# A nanobody against Tetratricopeptide TPR_4 from Brevundimonas subvibrioides

Target sequence: MPEGRWAKILDLASDRAVRRPEIYHATRSGRHPGKLERVKIWRAIGNLTRAGLLTHTRQGFLATDDGRRALREAHRGQNG

Starting nanobody, numbered sequentially along the chain: EVQLVESGGGLVQAGGSLRLSCVASGIISSSSPLAWYRQPPGNERDWVATIVNGFINYADSVKGRFTVSRDNAKNTLYLQMNSLEPEDTATYYCWDFDRDIWGQGTLVTVSS

Predicted starting complex, target first:
Amino acid sequence: MPEGRWAKILDLASDRAVRRPEIYHATRSGRHPGKLERVKIWRAIGNLTRAGLLTHTRQGFLATDDGRRALREAHRGQNG
Amino acid sequence: EVQLVESGGGLVQAGGSLRLSCVASGIISSSSPLAWYRQPPGNERDWVATIVNGFINYADSVKGRFTVSRDNAKNTLYLQMNSLEPEDTATYYCWDFDRDIWGQGTLVTVSS
């Protein structure tokens, strides 16, 4: 299962493009939704995009083939 | 609580080689993605390479010249840089995707 913010973002964006507010609501920490949490999520989106794991389309952010591959490899490492 | 510290930067002639290290102060799982980024003087931070478990990807500008590796026992990410060019001059940073933390950077200067 995805454990980090990067994995949750890529998983959410794997089948369809998603916009920043949807990413925030799906990935925020449950009890403490402060400004710092929003900044961390936006930073993660930016870093994933620069790394070619996420791409910004008109409909929002979508995981690339490399992004989906990275997510699969992270799951393989956890399972064995 | 985990901190990243880059080292190995310095002044090197074009065509030379350097090996950078990024040491984590705590355990980082092999399934946790790590990456190298660089910031040339006066420019934005650029992605260099990413490693997640056995998956490694490189920016086109460094493919064939740079190699990423990870020593999980030492919590260390390496960047072997060969055939260095003046355009590789930058402060190099490692980034931990899960923790969303950066190191302070190590400066690499490539002279002609």

All structures and binding effects described here were computed, and none has been tested by experiment.

## CDR2 and the target's C-terminal helix

We began with Asn53→Arg in the binder's CDR2, and predicted binding improved. The asparagine had rested against the target's Glu73 and hydrogen-bonded to its backbone, whereas the arginine lay against Gly77, a turn farther along the helix. Elsewhere, the binder's Ser31 gained a hydrogen bond to the backbone of target Ala74, and its Asp100 lost a salt bridge to target Arg43. A long, flexible side chain may suit the exposed surface that a glycine leaves on a helix. This design became the parent, the one on which further changes were made.

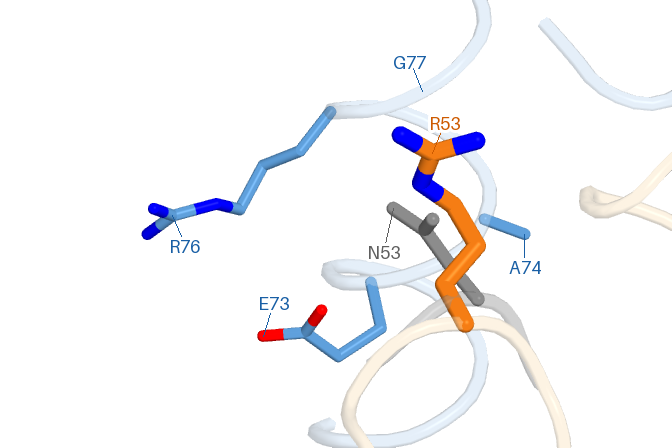
Asn53→Arg beside target Glu73, Ala74, Arg76 and Gly77, with the old side chain gray, the new one orange and the target's residues blue. Only one of the repeated predictions is pictured each time, with dashes for its possible hydrogen bonds; the description keeps to bonds found in a majority of the models.

With Phe55→Tyr, the nanobody was predicted to bind worse. The phenylalanine had nestled among the target's Leu53, Asp66, Arg69, Ala70 and Glu73. Tyrosine added a hydrogen bond to Asp66 but no longer reached Leu53. A hydroxyl has to shed water to enter an interface, and the new bond apparently did not repay that cost and the lost nonpolar contact.

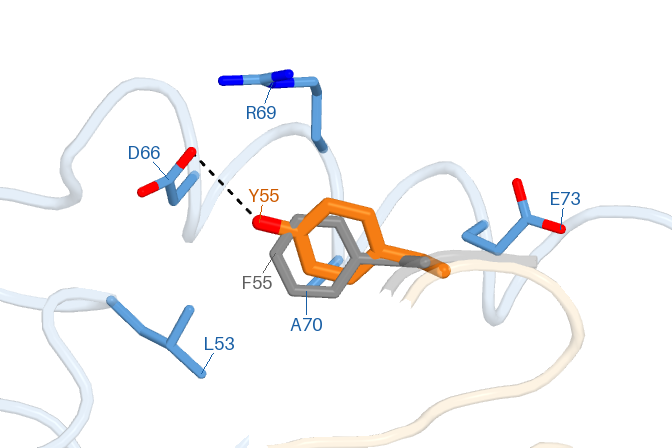
Phe55→Tyr among target Leu53, Asp66, Arg69, Ala70 and Glu73.

Arg53→Ile reduced predicted binding sharply. The isoleucine left the target's Gly77 for Trp6 and Ala74, and the nanobody sat differently, with its Ser31 and Tyr37 losing their hydrogen bonds to the target backbone. Hydrophobic contacts look attractive, but these seem to have come at the expense of the wider fit.

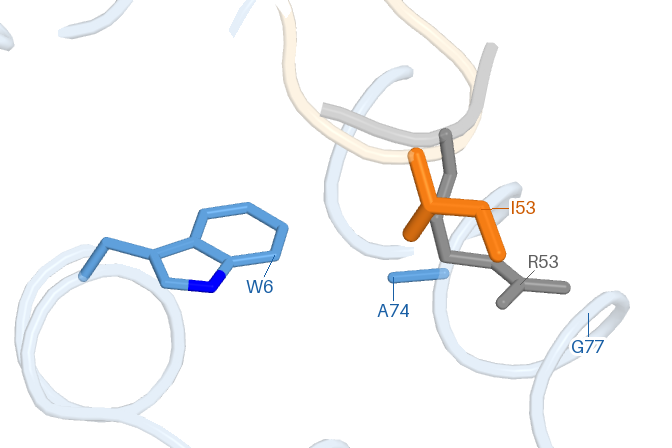
Arg53→Ile with target Trp6, Ala74 and Gly77, the old binder laid onto the new pose.

Phe55→Met also gave a design predicted to bind much worse. The complex could no longer be modeled reliably, so there were no new contacts to inspect. Methionine is nonpolar too, which suggests that the patch around the target's Leu53 and Ala70 needs the flat, rigid shape of a phenyl ring as well as its hydrophobicity.

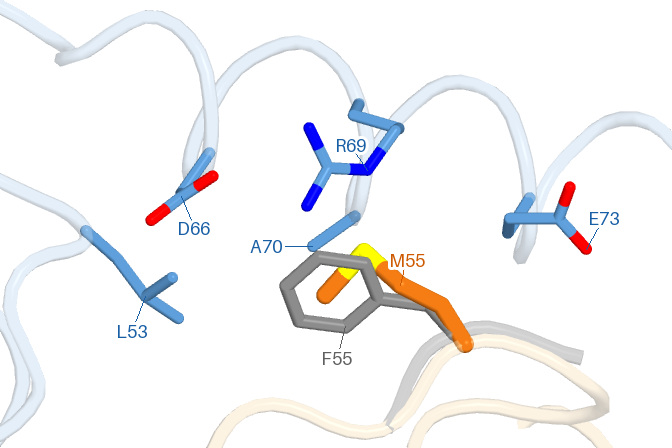
Phe55→Met with target Leu53, Asp66, Arg69, Ala70 and Glu73.

## The loops around the target's Trp6 and Glu73

Next came Gly54→Asn + Asp98→Gln, which reduced predicted binding. In CDR2, where the glycine had only grazed the target's Glu73, the asparagine's backbone hydrogen-bonded to it, and the binder's Arg53 formed a salt bridge with it too. In CDR3, however, Asp98 had hydrogen-bonded to the target's Trp6, and the glutamine leaned on Glu3 instead. Losing that bond may have outweighed the gains, although the paired changes could not be judged separately.

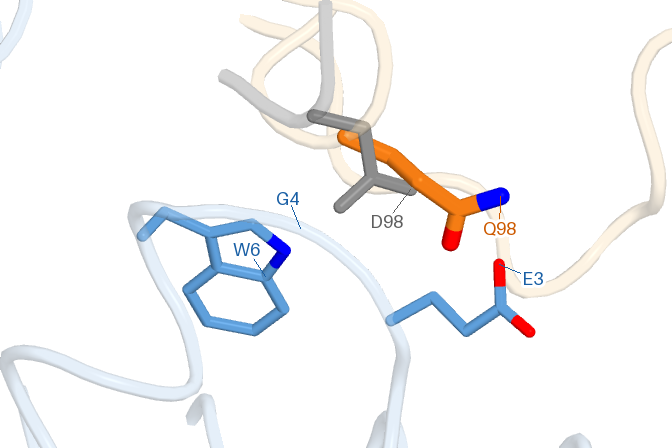
Asp98→Gln near target Glu3, Gly4 and Trp6.

Pro33→Met + Val52→Thr improved predicted binding. In CDR1, the proline had touched the target's Trp6, and methionine kept that contact while extending to Leu53. In CDR2, the valine had pressed on target Ala70 and Ala74, which threonine only brushed. The binder's Asp100 also came up against target Arg5 and Lys40. Better filling of the nonpolar space by methionine is a plausible explanation, but neither change was tried alone. Both were carried forward in the new parent.

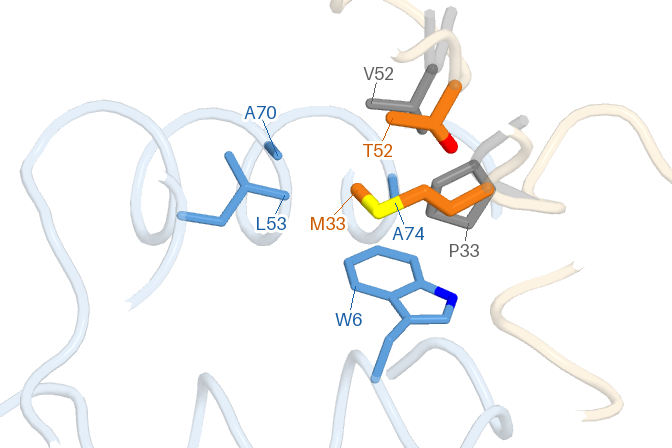
Pro33→Met + Val52→Thr with target Trp6, Leu53, Ala70 and Ala74.

After Met33→Arg, predicted binding fell steeply. The methionine's contacts with target Trp6 and Leu53 gave way to a complex with no dependable arrangement. Arginine is also long and flexible, but it ends in a charged group, which is probably costly to bury between an indole ring and a leucine.

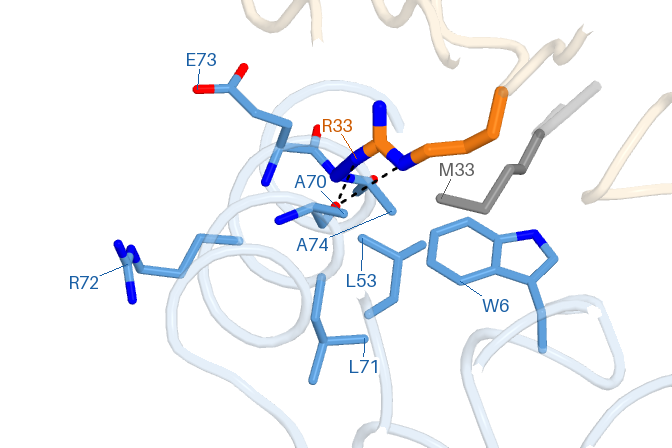
Met33→Arg with target Trp6, Leu53 and the stretch from Ala70 to Ala74.

The design with Ser30→Glu + Arg53→Asp was predicted to bind far worse. Binder position 30 had no lasting contact with the target before or after. At position 53, the short aspartate lost the arginine's hold on target Gly77 and merely skimmed the helix. It also brought negative charge near the target's Glu73, making it the likelier cause, though a contribution from the new glutamate could not be excluded.

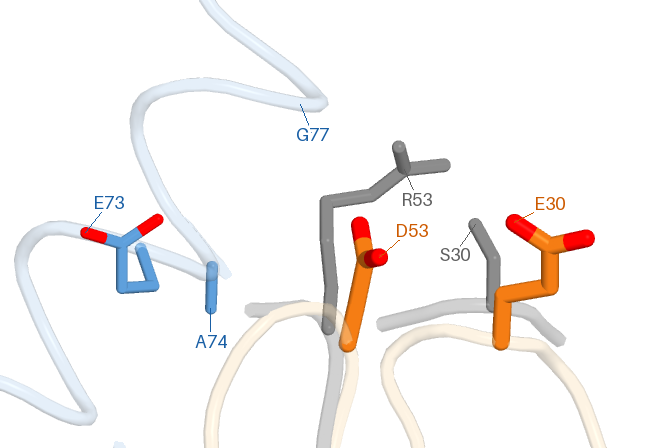
Ser30→Glu + Arg53→Asp, with target Glu73, Ala74 and Gly77.

## CDR3 and the target's central helix

Phe97→Val reduced predicted binding. The phenylalanine had spanned the target's Trp6, Asn47 and Leu48, while valine reached only Ala44. The binder's Met33 shifted from target Leu53 to Leu48, and its framework Tyr37 lost its hydrogen bond to the backbone of target Asn47. The large ring therefore seemed both to fill a space and to keep the rest of the nanobody in register.

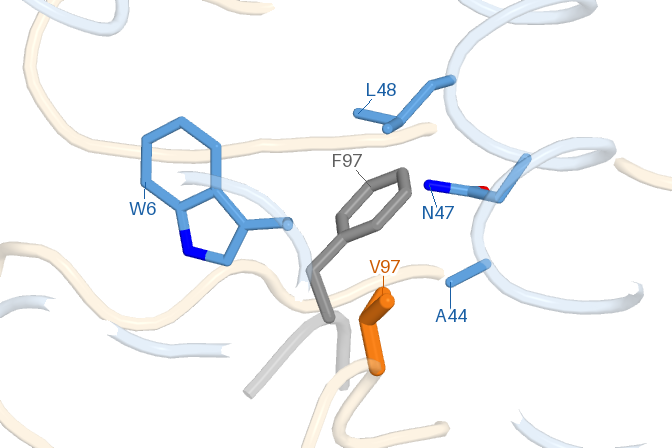
Phe97→Val with target Trp6, Ala44, Asn47 and Leu48.

For Phe97→Gly + Arg99→Phe, the loss in predicted binding was large. Glycine gave up the ring's contacts and only just met the target's Arg5. The arginine at binder position 99 had been at the fringe of target Lys40, and its replacement found no stable partner. As with valine, the binder's Met33 slid from target Leu53 to Leu48. A new ring farther along the loop evidently did not stand in for the old one.

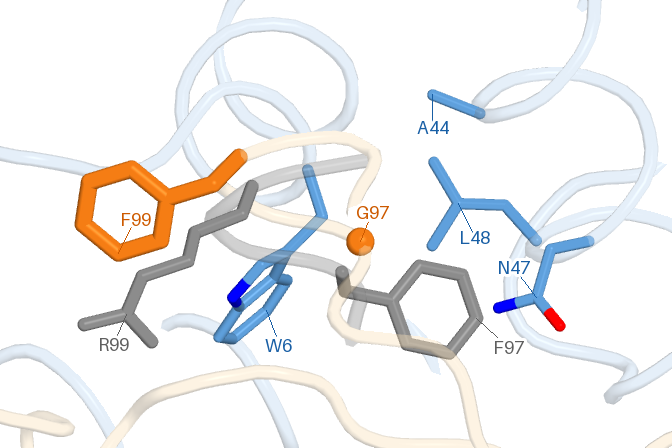
Phe97→Gly + Arg99→Phe with target Trp6, Ala44, Asn47 and Leu48.

Arg99→Phe on its own was also predicted to bind worse, though by less than the pair, which suggests that the glycine had added to that loss. Both arginine and phenylalanine made only glancing contact with target Lys40, and the binder's Ser32 even gained a hydrogen bond to target Trp6. The contacts did not explain this result.

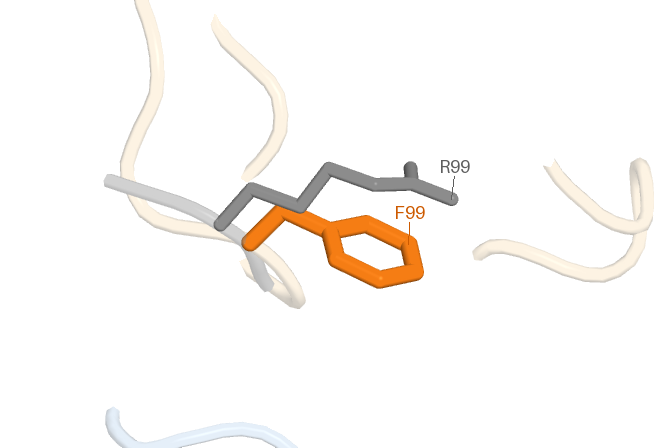
Arg99→Phe, with no target residue close enough to be drawn.

## The surface around the target's Ala70

Phe55→Asp greatly reduced predicted binding and left the nanobody without a convincing position on the target. One could imagine an aspartate pairing with the target's Arg69. But the change removed the ring that had covered target Leu53 and Ala70, and it probably placed a carboxylate near Asp66, where like charges would repel.

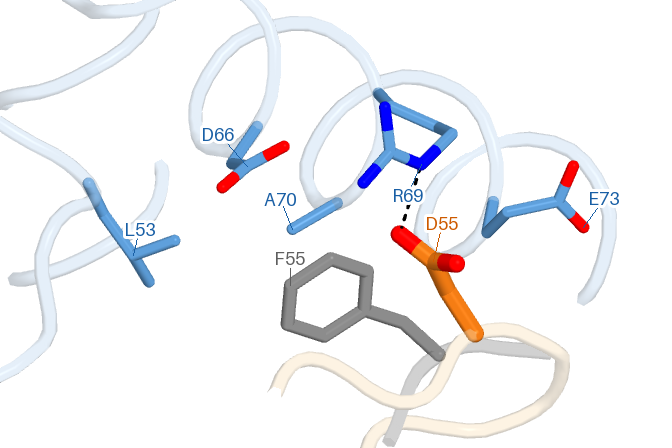
Phe55→Asp with target Leu53, Asp66, Arg69, Ala70 and Glu73.

With Thr52→Trp + Trp95→Gln, the nanobody was predicted to bind much worse, and the model settled on no trustworthy complex. The threonine had sat lightly against target Trp6, Ala70 and Ala74, perhaps with too little room for an indole. The binder's Trp95 had lain across target Arg43 and Asn47, a broad surface that glutamine could hardly cover. Crowding at one site, a gap at the other, or both could have been responsible.

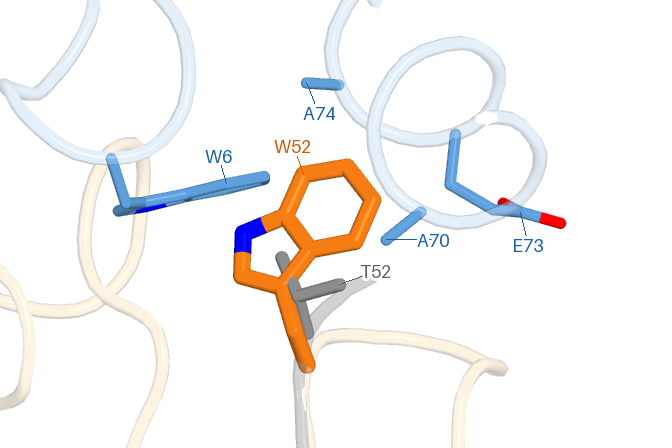
Thr52→Trp with target Trp6, Ala70, Glu73 and Ala74.

Predicted binding dropped heavily with Phe55→Gln, again with no reliable structure to replace the ring's contacts. Glutamine is neutral, so charge repulsion could not be the whole story at this position. Read alongside tyrosine, methionine and aspartate, it pointed to a need for an aromatic ring with a nonpolar tip beside the target's Leu53.

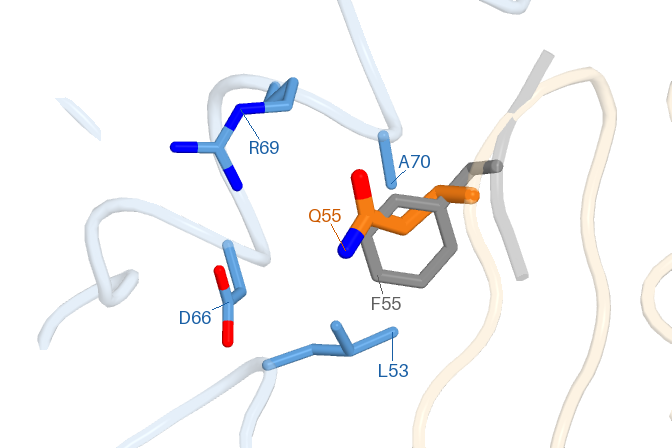
Phe55→Gln with target Leu53, Asp66, Arg69 and Ala70.

Met33→Phe + Arg53→Asn was predicted to bind far worse, and its placement on the target was uncertain. The pair replaced both the methionine lying on target Trp6 and Leu53 and the arginine lying on target Gly77. Asparagine had supported a modeled complex in the starting design, so suspicion fell on the phenylalanine, which may be too wide and stiff for that space. Without the single change, this remained an inference.

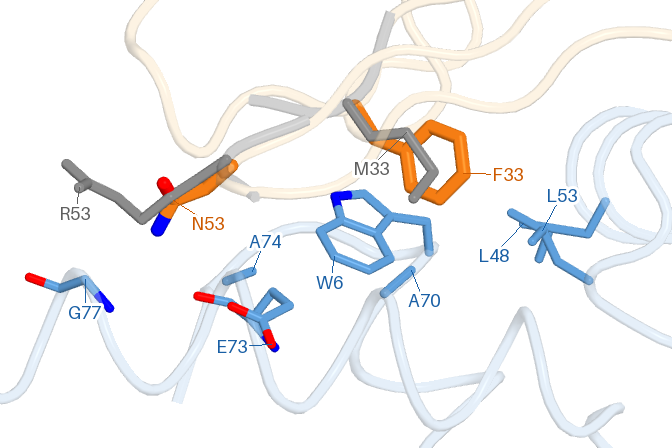
Met33→Phe + Arg53→Asn laid onto the parent's pose, with target Trp6, Leu48, Leu53, Ala70, Glu73, Ala74 and Gly77.

## The CDR3 and CDR2 edges of the interface

Phe97→Leu reduced predicted binding. Leucine kept the ring's contacts with target Trp6 and Asn47 but touched Ala44 in place of Leu48. As with valine, the binder's Met33 moved onto target Leu48, and its Tyr37 let go of target Asn47. Even a sizeable aliphatic side chain apparently could not reproduce the reach of phenylalanine.

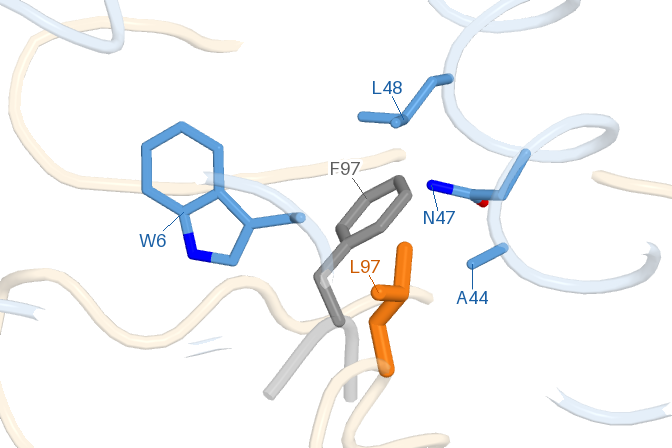
Phe97→Leu with target Trp6, Ala44, Asn47 and Leu48.

With Asp100→Glu, the nanobody was predicted to bind better. The aspartate had formed a salt bridge with the target's Arg5 and touched Lys40, and glutamate kept the bridge while leaving the lysine. In the framework, the backbone of the binder's Arg45 gained a hydrogen bond to target Arg50. The extra methylene may have let the charges pair while the nanobody settled more comfortably. This design became the parent.

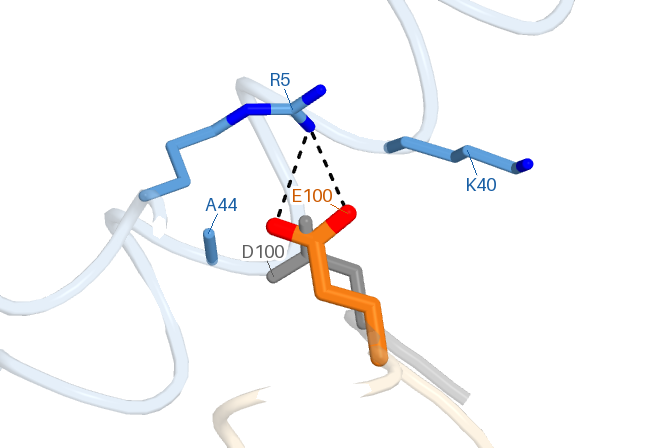
Asp100→Glu with target Arg5, Lys40 and Ala44.

Gly54→Tyr + Asn57→Tyr brought a large reduction in predicted binding. The tyrosine at binder position 54 leaned on target Glu73, which the glycine had scarcely touched. The one at position 57 rested on target Asp66 without the asparagine's hydrogen bond. Between them, the binder's Phe55 lost contact with target Leu53, Asp66 and Ala70. The added bulk seems to have pushed that ring from its seat, although we could not tell which tyrosine mattered more.

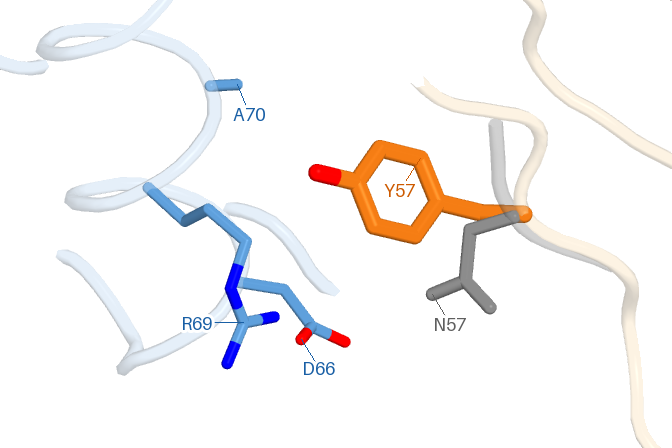
Asn57→Tyr with target Asp66, Arg69 and Ala70.

Phe97→Leu + Glu100→Lys was predicted to bind much worse and yielded no credible complex. In the parent, the phenylalanine had covered target Trp6, Asn47 and Leu48, and the glutamate had paired with target Arg5. Leucine alone had cost less in the preceding parent, so the lysine probably deepened the loss by facing that arginine with another positive charge.

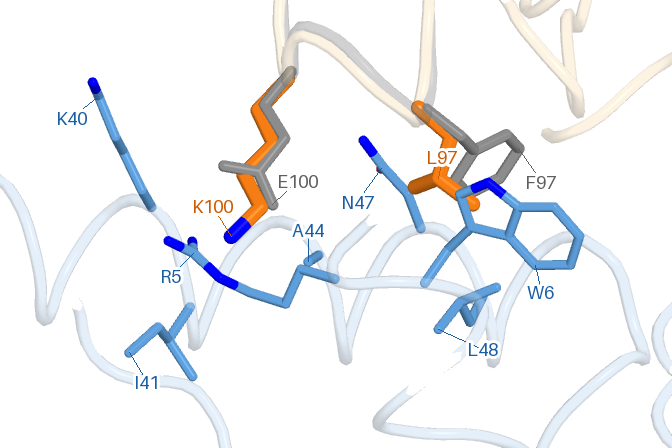
Phe97→Leu + Glu100→Lys laid onto the parent's pose, with target Arg5, Trp6, Lys40, Ile41, Ala44, Asn47 and Leu48.

## The whole interface

The best design carried Pro33→Met + Val52→Thr + Asn53→Arg + Asp100→Glu. It was predicted to bind far better than the starting nanobody, and its interface was modeled with confidence.

Final sequence: EVQLVESGGGLVQAGGSLRLSCVASGIISSSSMLAWYRQPPGNERDWVATITRGFINYADSVKGRFTVSRDNAKNTLYLQMNSLEPEDTATYYCWDFDREIWGQGTLVTVSS

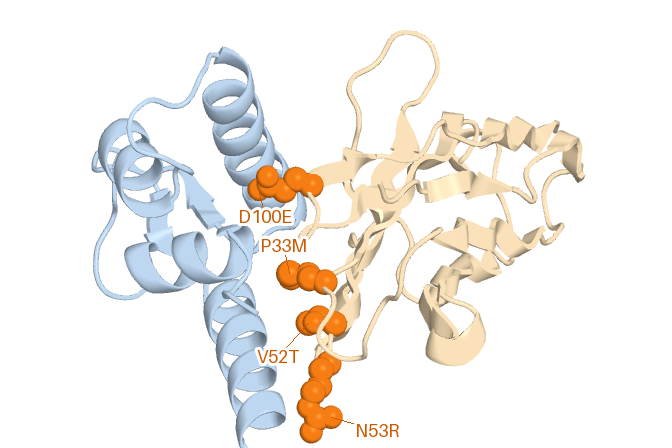
The whole final complex, with the target pale blue, the binder pale orange and the side chains that differ from the start shown as orange spheres.

For this target, the predictions favored closely fitted nonpolar side chains over its Trp6, Leu48, Leu53 and Ala70. On the binder, that meant phenylalanine at positions 55 and 97 and a flexible methionine at 33. At the edges they favored a long arginine at binder position 53 against target Gly77, a glutamate at 100 facing target Arg5, and keeping Arg99.

Other contacts appeared worth preserving, though none was tested in isolation. The binder's Asn57 and Asp98 hydrogen-bonded to target Asp66 and Trp6, respectively. Its Tyr37, Trp95 and Trp102 gathered around target Asn47, while its Arg45 and Trp47 met target Arg50.

The predictions argued against replacing either phenylalanine, putting charge at binder position 33, or using isoleucine at 53. Less directly, from paired changes, they discouraged an acid at 53, a base at 100, and bulky rings at 33, 52, 54 or 57. Throughout, a new hydrogen bond or salt bridge was no guarantee of better predicted binding, particularly when existing packing was lost along the way.